# Nanobody substitutions at the surface of a thiol peroxidase

The nanobody covered a patch of loops and helices on a Terrabacteria-group thiol peroxidase, where aromatic and aliphatic side chains lay beside charged ones. All structures and effects described here were computed, and none was measured.

Target sequence: MSERTVAFRDTQLRVLGDALQPGDKAPEVELATGFLTKSKLLADTAGKIRLVSVVPSIDTSVCDAQTRRMNQEAANLGERVVVVTVSVDLPMAQKRWCGAAGVEHVLMLSDYLNLDFGKAYGTAVPDLGAEQRSIFVIDADDVIRYVEYVPGIGQHPNYDAALAAVRALL

Starting nanobody: QVQLQESGGGLVQPGGSLRLSCAASGSIGSDVVMGWYRQAPGKQREPVAISITEDETEYAEPVKGRFTISRDNAQNKVYLQMNSLKPEDTAVYYCWLIYENRRPQSWGQGTQVTVSS

The two are predicted to dock like this:
């Protein structure tokens, strides 16, 4: 009955699903790594702390800045942490963007085909065909330890809070 | 906004063939990536075939060697030739395109393929 929304320009757009909370078991989802290839978010990162950075589209200025910041931080977080970016961009578009931007420390996963991540993590914005900007920290036992749903599509997340949550698990 | 229209589906016996067609309206140029997805009853969409260029194609493993994607850039069409059809190929088949590295503009209505005795 309560309706989740995210601000986009001068309107509020619906966000599907229930928001996850710290302490929740993280949902397993399959995400695309290529047109014909997939990766499981949890099983294929088993034993790692996952810093999951969700962006509406990799090729906008805020999404570009978020991903570049996460790439910089990934280089310094050590082998116990995997930094993942999730977007609805096609895997080939993500790959071209990474090559052009010099991004090499982030695992890029695509939710383009079925929005399985968006449905399970409560980030799907149907009116945009995109994800609400968000950050999740998932510990090695697959438990959510930090979550931020950014209230406006054009707003930056709280990078310091997310990174502090990761470091508290190290 | 580019519109997509799938056609060519139908009922066919196992071992039969169908040719699907997808027409894109508007001017989309020759640089689009086009492809086919399918959705069986009660299942999620899955990729079938992709045409990166006229000469660069990829196929999902269950259809490899049986399906052939092709395209006519002059008419903005993509085709899917489906041979040696099996009951597990029963699904609604959708085409889509990637224009200027953007997400698919829209999913069409699809075309039903039913493979049954």
């Amino acid at each position: 009955m309560s309706e989740r929304t995210v601000a986009f320009r001068d309107t509020q757009l619906r966000v599907l699903g229930d928001a996850l909370q710290p302490g929740d078991k993280a949902p397993e989802v399959e995400l695309a790594t290529g047109f014909l290839t997939k990766s499981k978010l949890l099983a294929d990162t088993a034993g790692k702390i996952r810093l999951v950075s969700v962006v509406p589209s990799i090729d906008t200025s805020v999404c570009d800045a978020q991903t570049r910041r996460m790439n910089q931080e990934a280089a310094n977080l050590g082998e116990r942490v995997v930094v993942v970016t999730v977007s609805v961009d096609l895997p080939m578009a993500q790959k071209r963007w990474c090559g052009a931007a010099g991004v090499e420390h982030v695992l890029m996963l695509s939710d383009y085909l079925n929005l399985d991540f968006g449905k399970a993590y409560g980030t799907a914005v149907p009116d945009l065909g995109a994800e609400q900007r968000s950050i999740f920290v998932i510990d090695a036992d697959d438990v959510i330890r930090y979550v931020e749903y950014v209230p406006g599509i054009g707003q930056h997340p709280n990078y310091d809070a997310a990174l502090a949550a990761v470091r508290a698990l190290l | 906004q580019v519109q997509l229209q799938e056609s060519g589906g139908g009922l066919v016996q196992p071992g039969g063939s169908l040719r699907l067609s997808c027409a894109a309206s508007g001017s989309i140029g020759s640089d689009v990536v086009m492809g086919w997805y399918r959705q069986a009853p009660g299942k999620q969409r899955e990729p079938v075939a992709i045409s990166i260029t006229e000469d660069e194609t990829e196929y999902a493993e269950p259809v490899k060697g049986r399906f052939t994607i092709s395209r006519d850039n002059a008419q903005n069409k993509v085709y899917l030739q489906m041979n040696s059809l099996k009951p597990e190929d029963t699904a609604v088949y959708y085409c889509w395109l990637i224009y200027e590295n953007r997400r698919p503009q829209s999913w069409g209505q699809g075309t039903q393929v039913t493979v049954s005795s």

Numbering is sequential along each chain rather than by an antibody scheme, and residues belong to the nanobody unless labelled as target. Initially, framework Tyr37 and Pro47, CDR2 Ile50 and CDR3 Trp96 surrounded target Phe35, while Trp96 and Ile98 met target Leu90. Each trial modified the best design so far, called the reference, and was compared with it.

## Trial 1

The predicted effect of p.Ile50Met was neutral for binding, and the reference stood. Methionine rested against target Phe35 as isoleucine had, suggesting that either hydrophobic side chain could serve this ring.

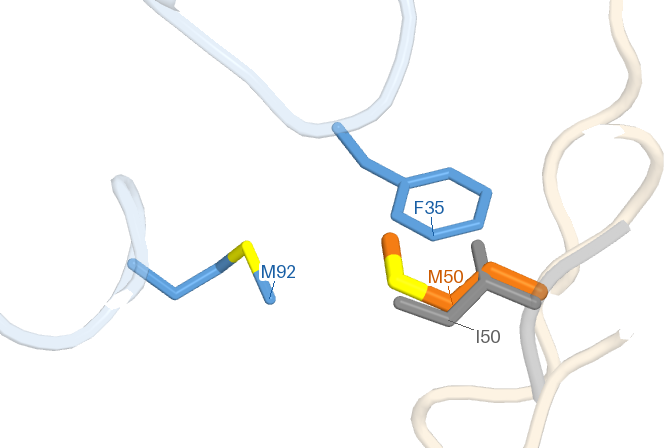
Position 50 in p.Ile50Met, with the old side chain gray, the new one orange, and target Phe35 and Met92 blue. Only one of the repeated predictions is pictured each time, with dashes for its possible hydrogen bonds; a bond that most other predictions lack is treated as absent in the text.

## Trial 2

In our computational screen, p.Ile50Thr + p.Asn101Leu was predicted to weaken binding and was dropped. No reliable pose emerged. Threonine offers target Phe35 less nonpolar surface, and a leucine side chain cannot reproduce asparagine's hydrogen bond to target Arg96, so either substitution might have contributed.

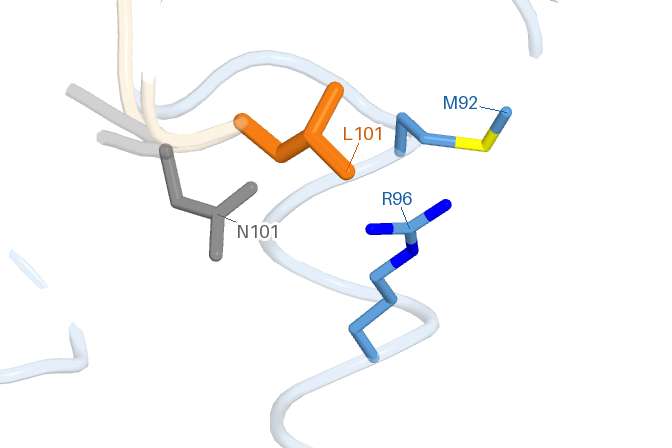
Substitution p.Asn101Leu with target Met92 and Arg96.

## Trial 3

Mutant p.Ile98Ala + p.Glu100Val was predicted to be affinity-enhancing and became the reference. Ala98 still met target Leu90. Glu100 had lacked a stable partner, whereas Val100 lay against target Met92 and Arg96, plausibly suiting their nonpolar portions. Val33 and Ile52 gained contact with target Phe35 as Tyr37 lost it. Neither substitution was tested alone.

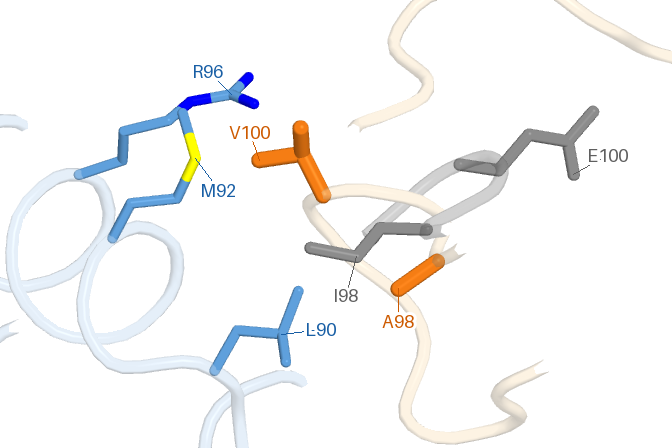
Substitutions p.Ile98Ala + p.Glu100Val with target Leu90, Met92 and Arg96, the old binder overlaid on the new pose.

## Trial 4

For p.Ile52Gln + p.Arg102Asn, the computed effect on binding was neutral, leaving the reference unchanged. Gln52 kept contact with target Phe35 but not target Met92. Arg102 had no consistent partner in this pose, and Asn102 only grazed target Leu90.

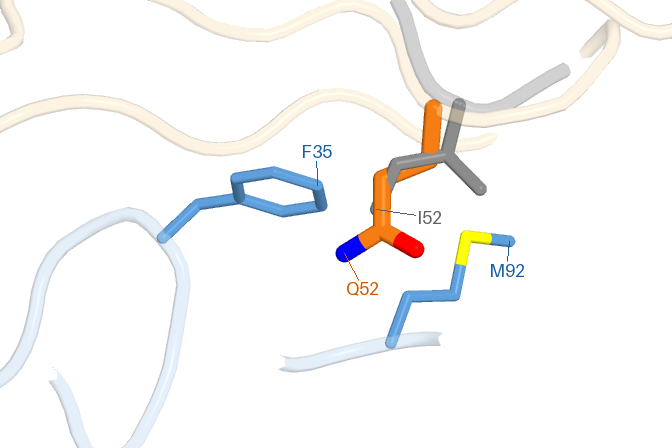
Substitution p.Ile52Gln with target Phe35 and Met92.

## Trial 5

Substitution p.Tyr99Pro was predicted to strengthen binding and was carried forward. The contacts did not explain this: both residues merely brushed target Leu90, and Val100 lost contact with target Arg96. Proline restricts the backbone and may have favored a suitable CDR3 shape.

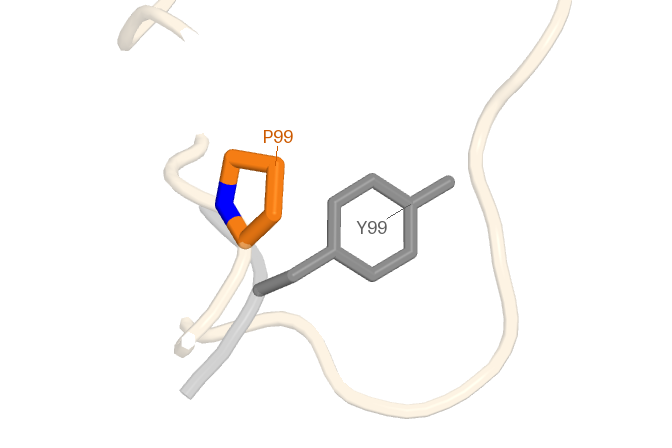
Substitution p.Tyr99Pro, with no target residue near enough to be drawn.

## Trial 6

Mutant p.Val100Phe + p.Arg102Asp was computed to be affinity-reducing and was discarded. Phe100 retained target Met92 and reached target Arg96, while Asp102 lost arginine's contact with target Ser57. The larger ring or the charge reversal near acidic target residues could have been responsible.

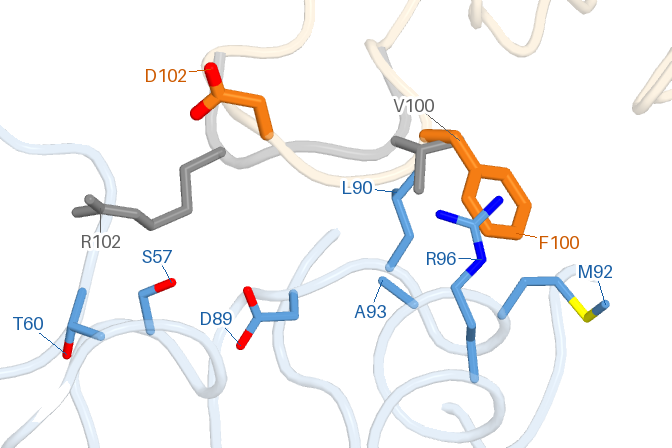
Substitutions p.Val100Phe + p.Arg102Asp with target Ser57, Asp89, Met92 and Arg96.

## Trial 7

The modelled effect of p.Tyr59Arg + p.Val100Ile was unfavorable for binding, so neither was kept. Position 59 still skimmed target Leu36, and position 100 still met target Met92. Elsewhere, Ile52 lost target Phe35 and Ala98 lost target Leu90, suggesting an indirect disturbance of hydrophobic packing.

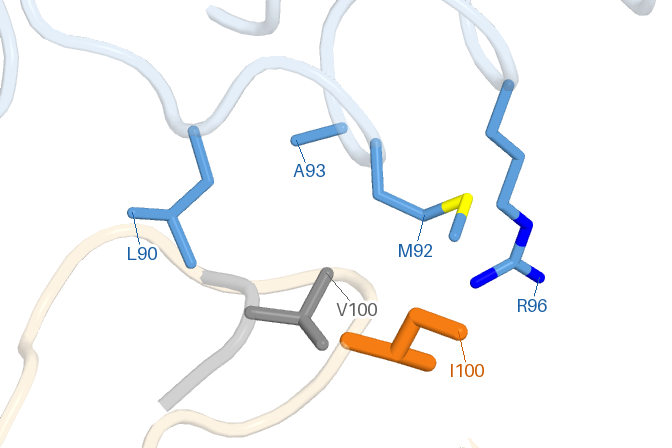
Substitution p.Val100Ile with target Leu90, Met92, Ala93 and Arg96.

## Trial 8

In the screen, p.Ile50Trp + p.Glu58Tyr was predicted to weaken binding greatly and was rejected. Ile50 had contacted target Phe35 and Glu58 target Leu36, but the mutant could not be placed with confidence. Bulky rings in CDR2 may have crowded this target loop.

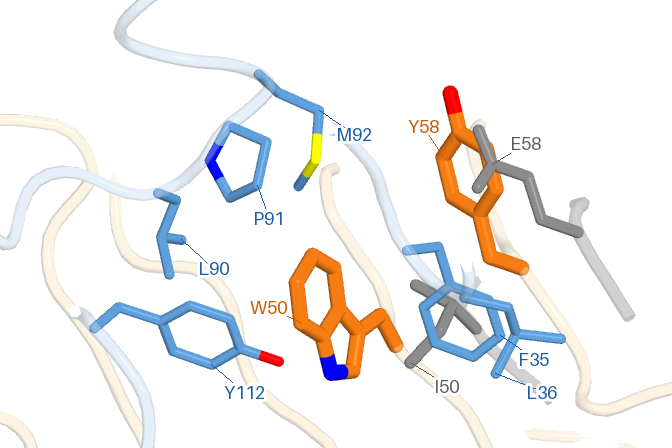
Substitutions p.Ile50Trp + p.Glu58Tyr with target Phe35, Leu36, Met92 and Tyr112.

## Trial 9

Mutant p.Val33Ile + p.Trp96Val was predicted to be strongly affinity-enhancing and became the reference. The pose shifted, and CDR1 position 33 moved from target Phe35 to target Met92, Ala93 and Arg96. Trp96 had touched target Phe35, Leu90 and Tyr112, of which Val96 kept only the leucine.

Tyr37 gained target Phe35 and Leu90, and the Asp31 backbone hydrogen-bonded to target Arg96. Removing the large indole while lengthening residue 33 may have let the nanobody settle against the target helix, although the contributions were not separated.

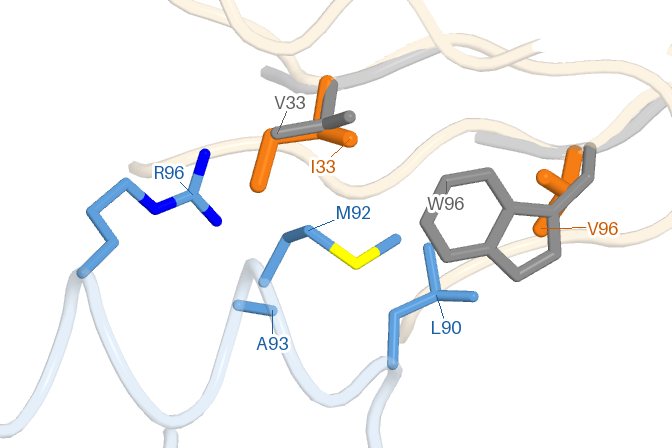
Substitutions p.Val33Ile + p.Trp96Val with target Leu90, Met92, Ala93 and Arg96, the old binder overlaid on the new pose.

## Trial 10

For p.Arg102Tyr + p.Gln105Lys, the predicted effect on binding was highly unfavorable, and the reference stood. Arg102 had by now formed a salt bridge with target Asp64, which tyrosine could not replace. Gln105 had hydrogen-bonded to the backbone of target Val88 and Leu90, whereas Lys105 lay against target Leu128. The pose moved, and the Ala98 and Pro99 backbones lost their hydrogen bonds to target Arg96.

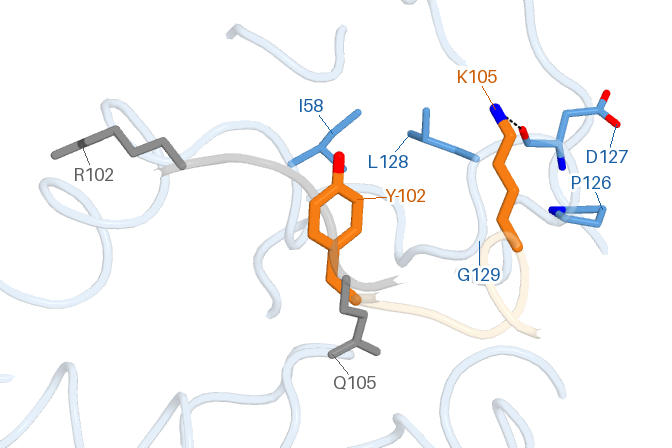
Substitutions p.Arg102Tyr + p.Gln105Lys with target Ile58, Asp127 and Leu128, the old binder overlaid on the new pose.

## Trial 11

The pair p.Ile33Asp + p.Pro99Trp was predicted to weaken binding sharply and was dropped. Asp33 traded isoleucine's packing for a salt bridge with target Arg96, but backbone hydrogen bonds from positions 31 and 99 to that arginine disappeared. Trp99 found no lasting partner. The new charge pair apparently could not offset these losses.

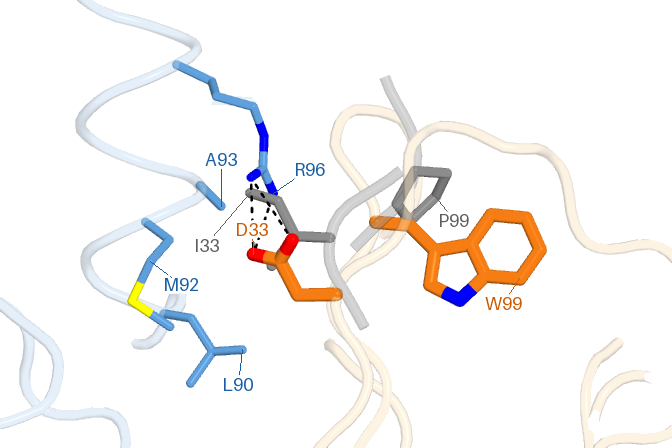
Substitutions p.Ile33Asp + p.Pro99Trp with target Met92, Ala93 and Arg96.

## Trial 12

Mutant p.Ala98Glu + p.Arg102Ser was modelled as affinity-reducing and was not retained. Glu98 gained packing and a hydrogen bond to the target Leu90 backbone, but lost alanine's backbone bond to target Arg96 and brought negative charge near target Asp89. Ser102 gave up the salt bridge to target Asp64. Electrostatic costs may have outweighed the added contacts.

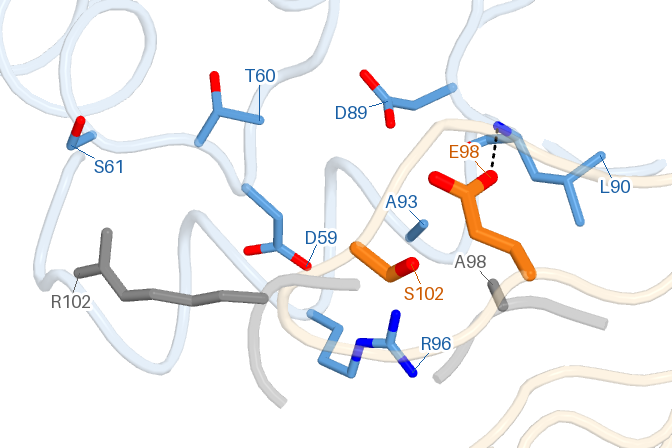
Substitutions p.Ala98Glu + p.Arg102Ser with target Asp59, Asp89, Leu90 and Arg96.

## Trial 13

The computed effect of p.Ile52Val was neutral for binding, and isoleucine stayed. Both residues contacted target Met92, so the extra carbon appeared dispensable.

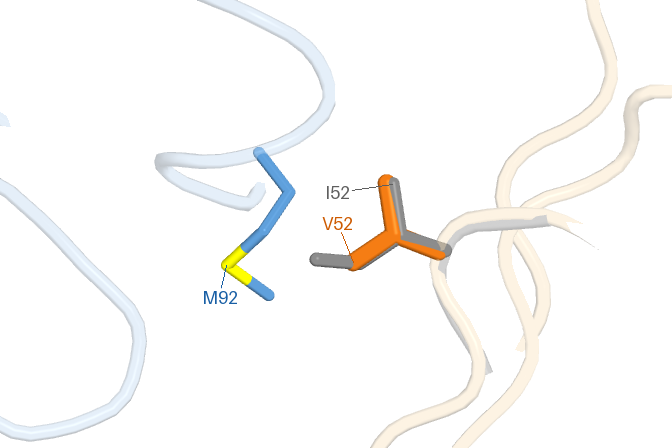
Substitution p.Ile52Val with target Met92.

## Trial 14

In our screen, p.Pro99Tyr + p.Gln105His was predicted to weaken binding and was set aside. His105 touched target Val88 and Leu90 without glutamine's hydrogen bonds to their backbone. Positions 98 and 99 lost their backbone bonds to target Arg96, and Arg102 its salt bridge. A new bond from the Ile52 backbone to target Arg96 seemingly did not compensate.

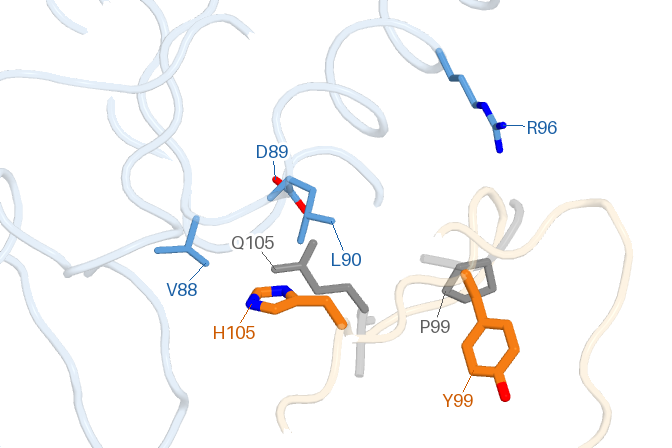
Substitutions p.Pro99Tyr + p.Gln105His with target Val88, Asp89, Leu90 and Arg96.

## Trial 15

Mutant p.Ile33Gln + p.Pro99Gln was predicted to be strongly affinity-reducing and was discarded. Gln33 only grazed the target helix on which isoleucine had rested, and positions 31 and 99 lost their backbone bonds to target Arg96. Flexible, polar glutamine probably supplied neither isoleucine's packing nor proline's restraint.

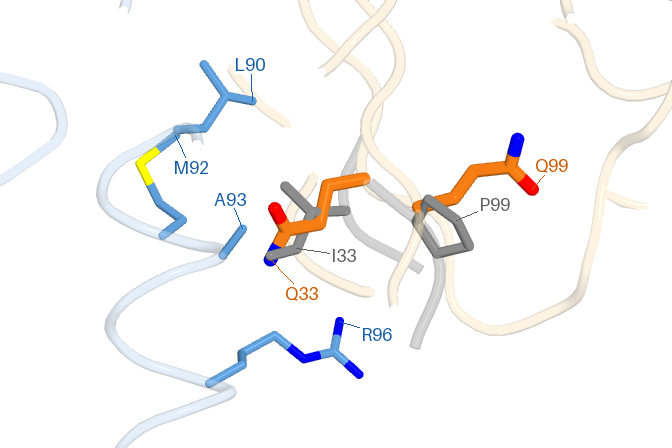
Substitutions p.Ile33Gln + p.Pro99Gln with target Met92, Ala93 and Arg96.

## Trial 16

For p.Val32Asp + p.Asn101Asp, the predicted effect on binding was favorable, and both were kept. Direct contacts offered no explanation: position 32 still only brushed target Arg96, and position 101 remained without a stable partner. Longer-range attraction to that arginine was one possibility.

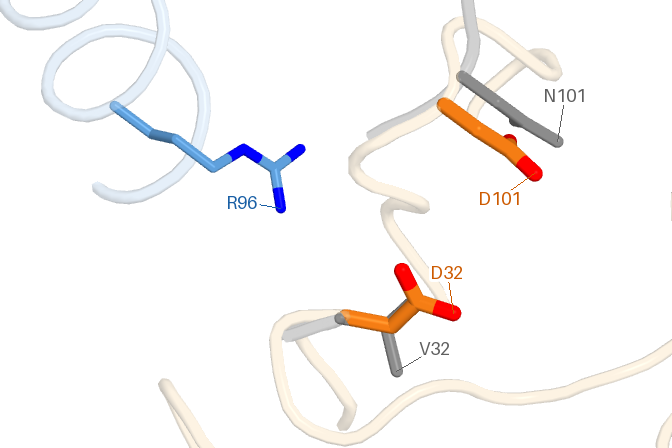
Substitutions p.Val32Asp + p.Asn101Asp with target Arg96.

## Final design and target preferences

The best design came from trial 16 and carried p.Val32Asp + p.Val33Ile + p.Trp96Val + p.Ile98Ala + p.Tyr99Pro + p.Glu100Val + p.Asn101Asp. It was predicted to bind far better than the starting nanobody, with a confidently modelled interface.

Final sequence: QVQLQESGGGLVQPGGSLRLSCAASGSIGSDDIMGWYRQAPGKQREPVAISITEDETEYAEPVKGRFTISRDNAQNKVYLQMNSLKPEDTAVYYCVLAPVDRRPQSWGQGTQVTVSS

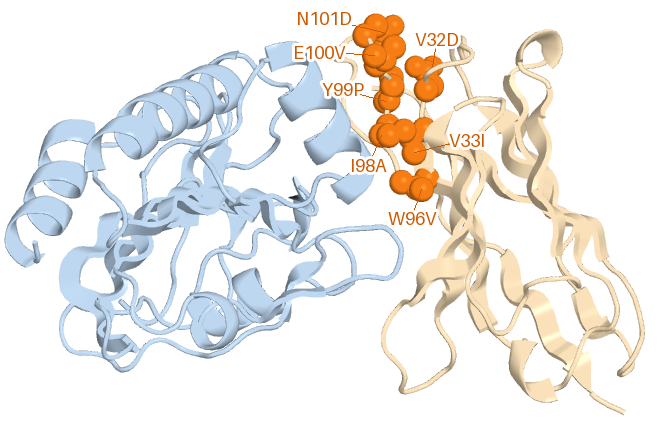
The final complex, with the target pale blue, the binder pale orange, and side chains differing from the start as orange spheres.

The predictions favored compact hydrophobic residues at the center: Ile33 against target Met92, Ala93 and Arg96, Val96 against target Leu90, and aliphatic side chains at 50 and 52 beside target Met92. Framework Tyr37, Pro47 and Trp107, never varied, together covered target Phe35, Leu36, Tyr112 and Leu113.

Around this center, they favored specific polar contacts. Asp31, small Ala98 and rigid Pro99 presented their backbones to target Arg96, with Val100 alongside. Cationic Arg102 paired with target Asp64, and the Gln105 amide bonded to the backbone of target Val88 and Leu90.

The predictions disfavored large aromatics at 50 and 58, polar residues at 33, an acid at 98, and replacement of Pro99, Arg102 or Gln105 in the final pose. All of these warnings came from paired substitutions, so the cost of each individual change remained an inference.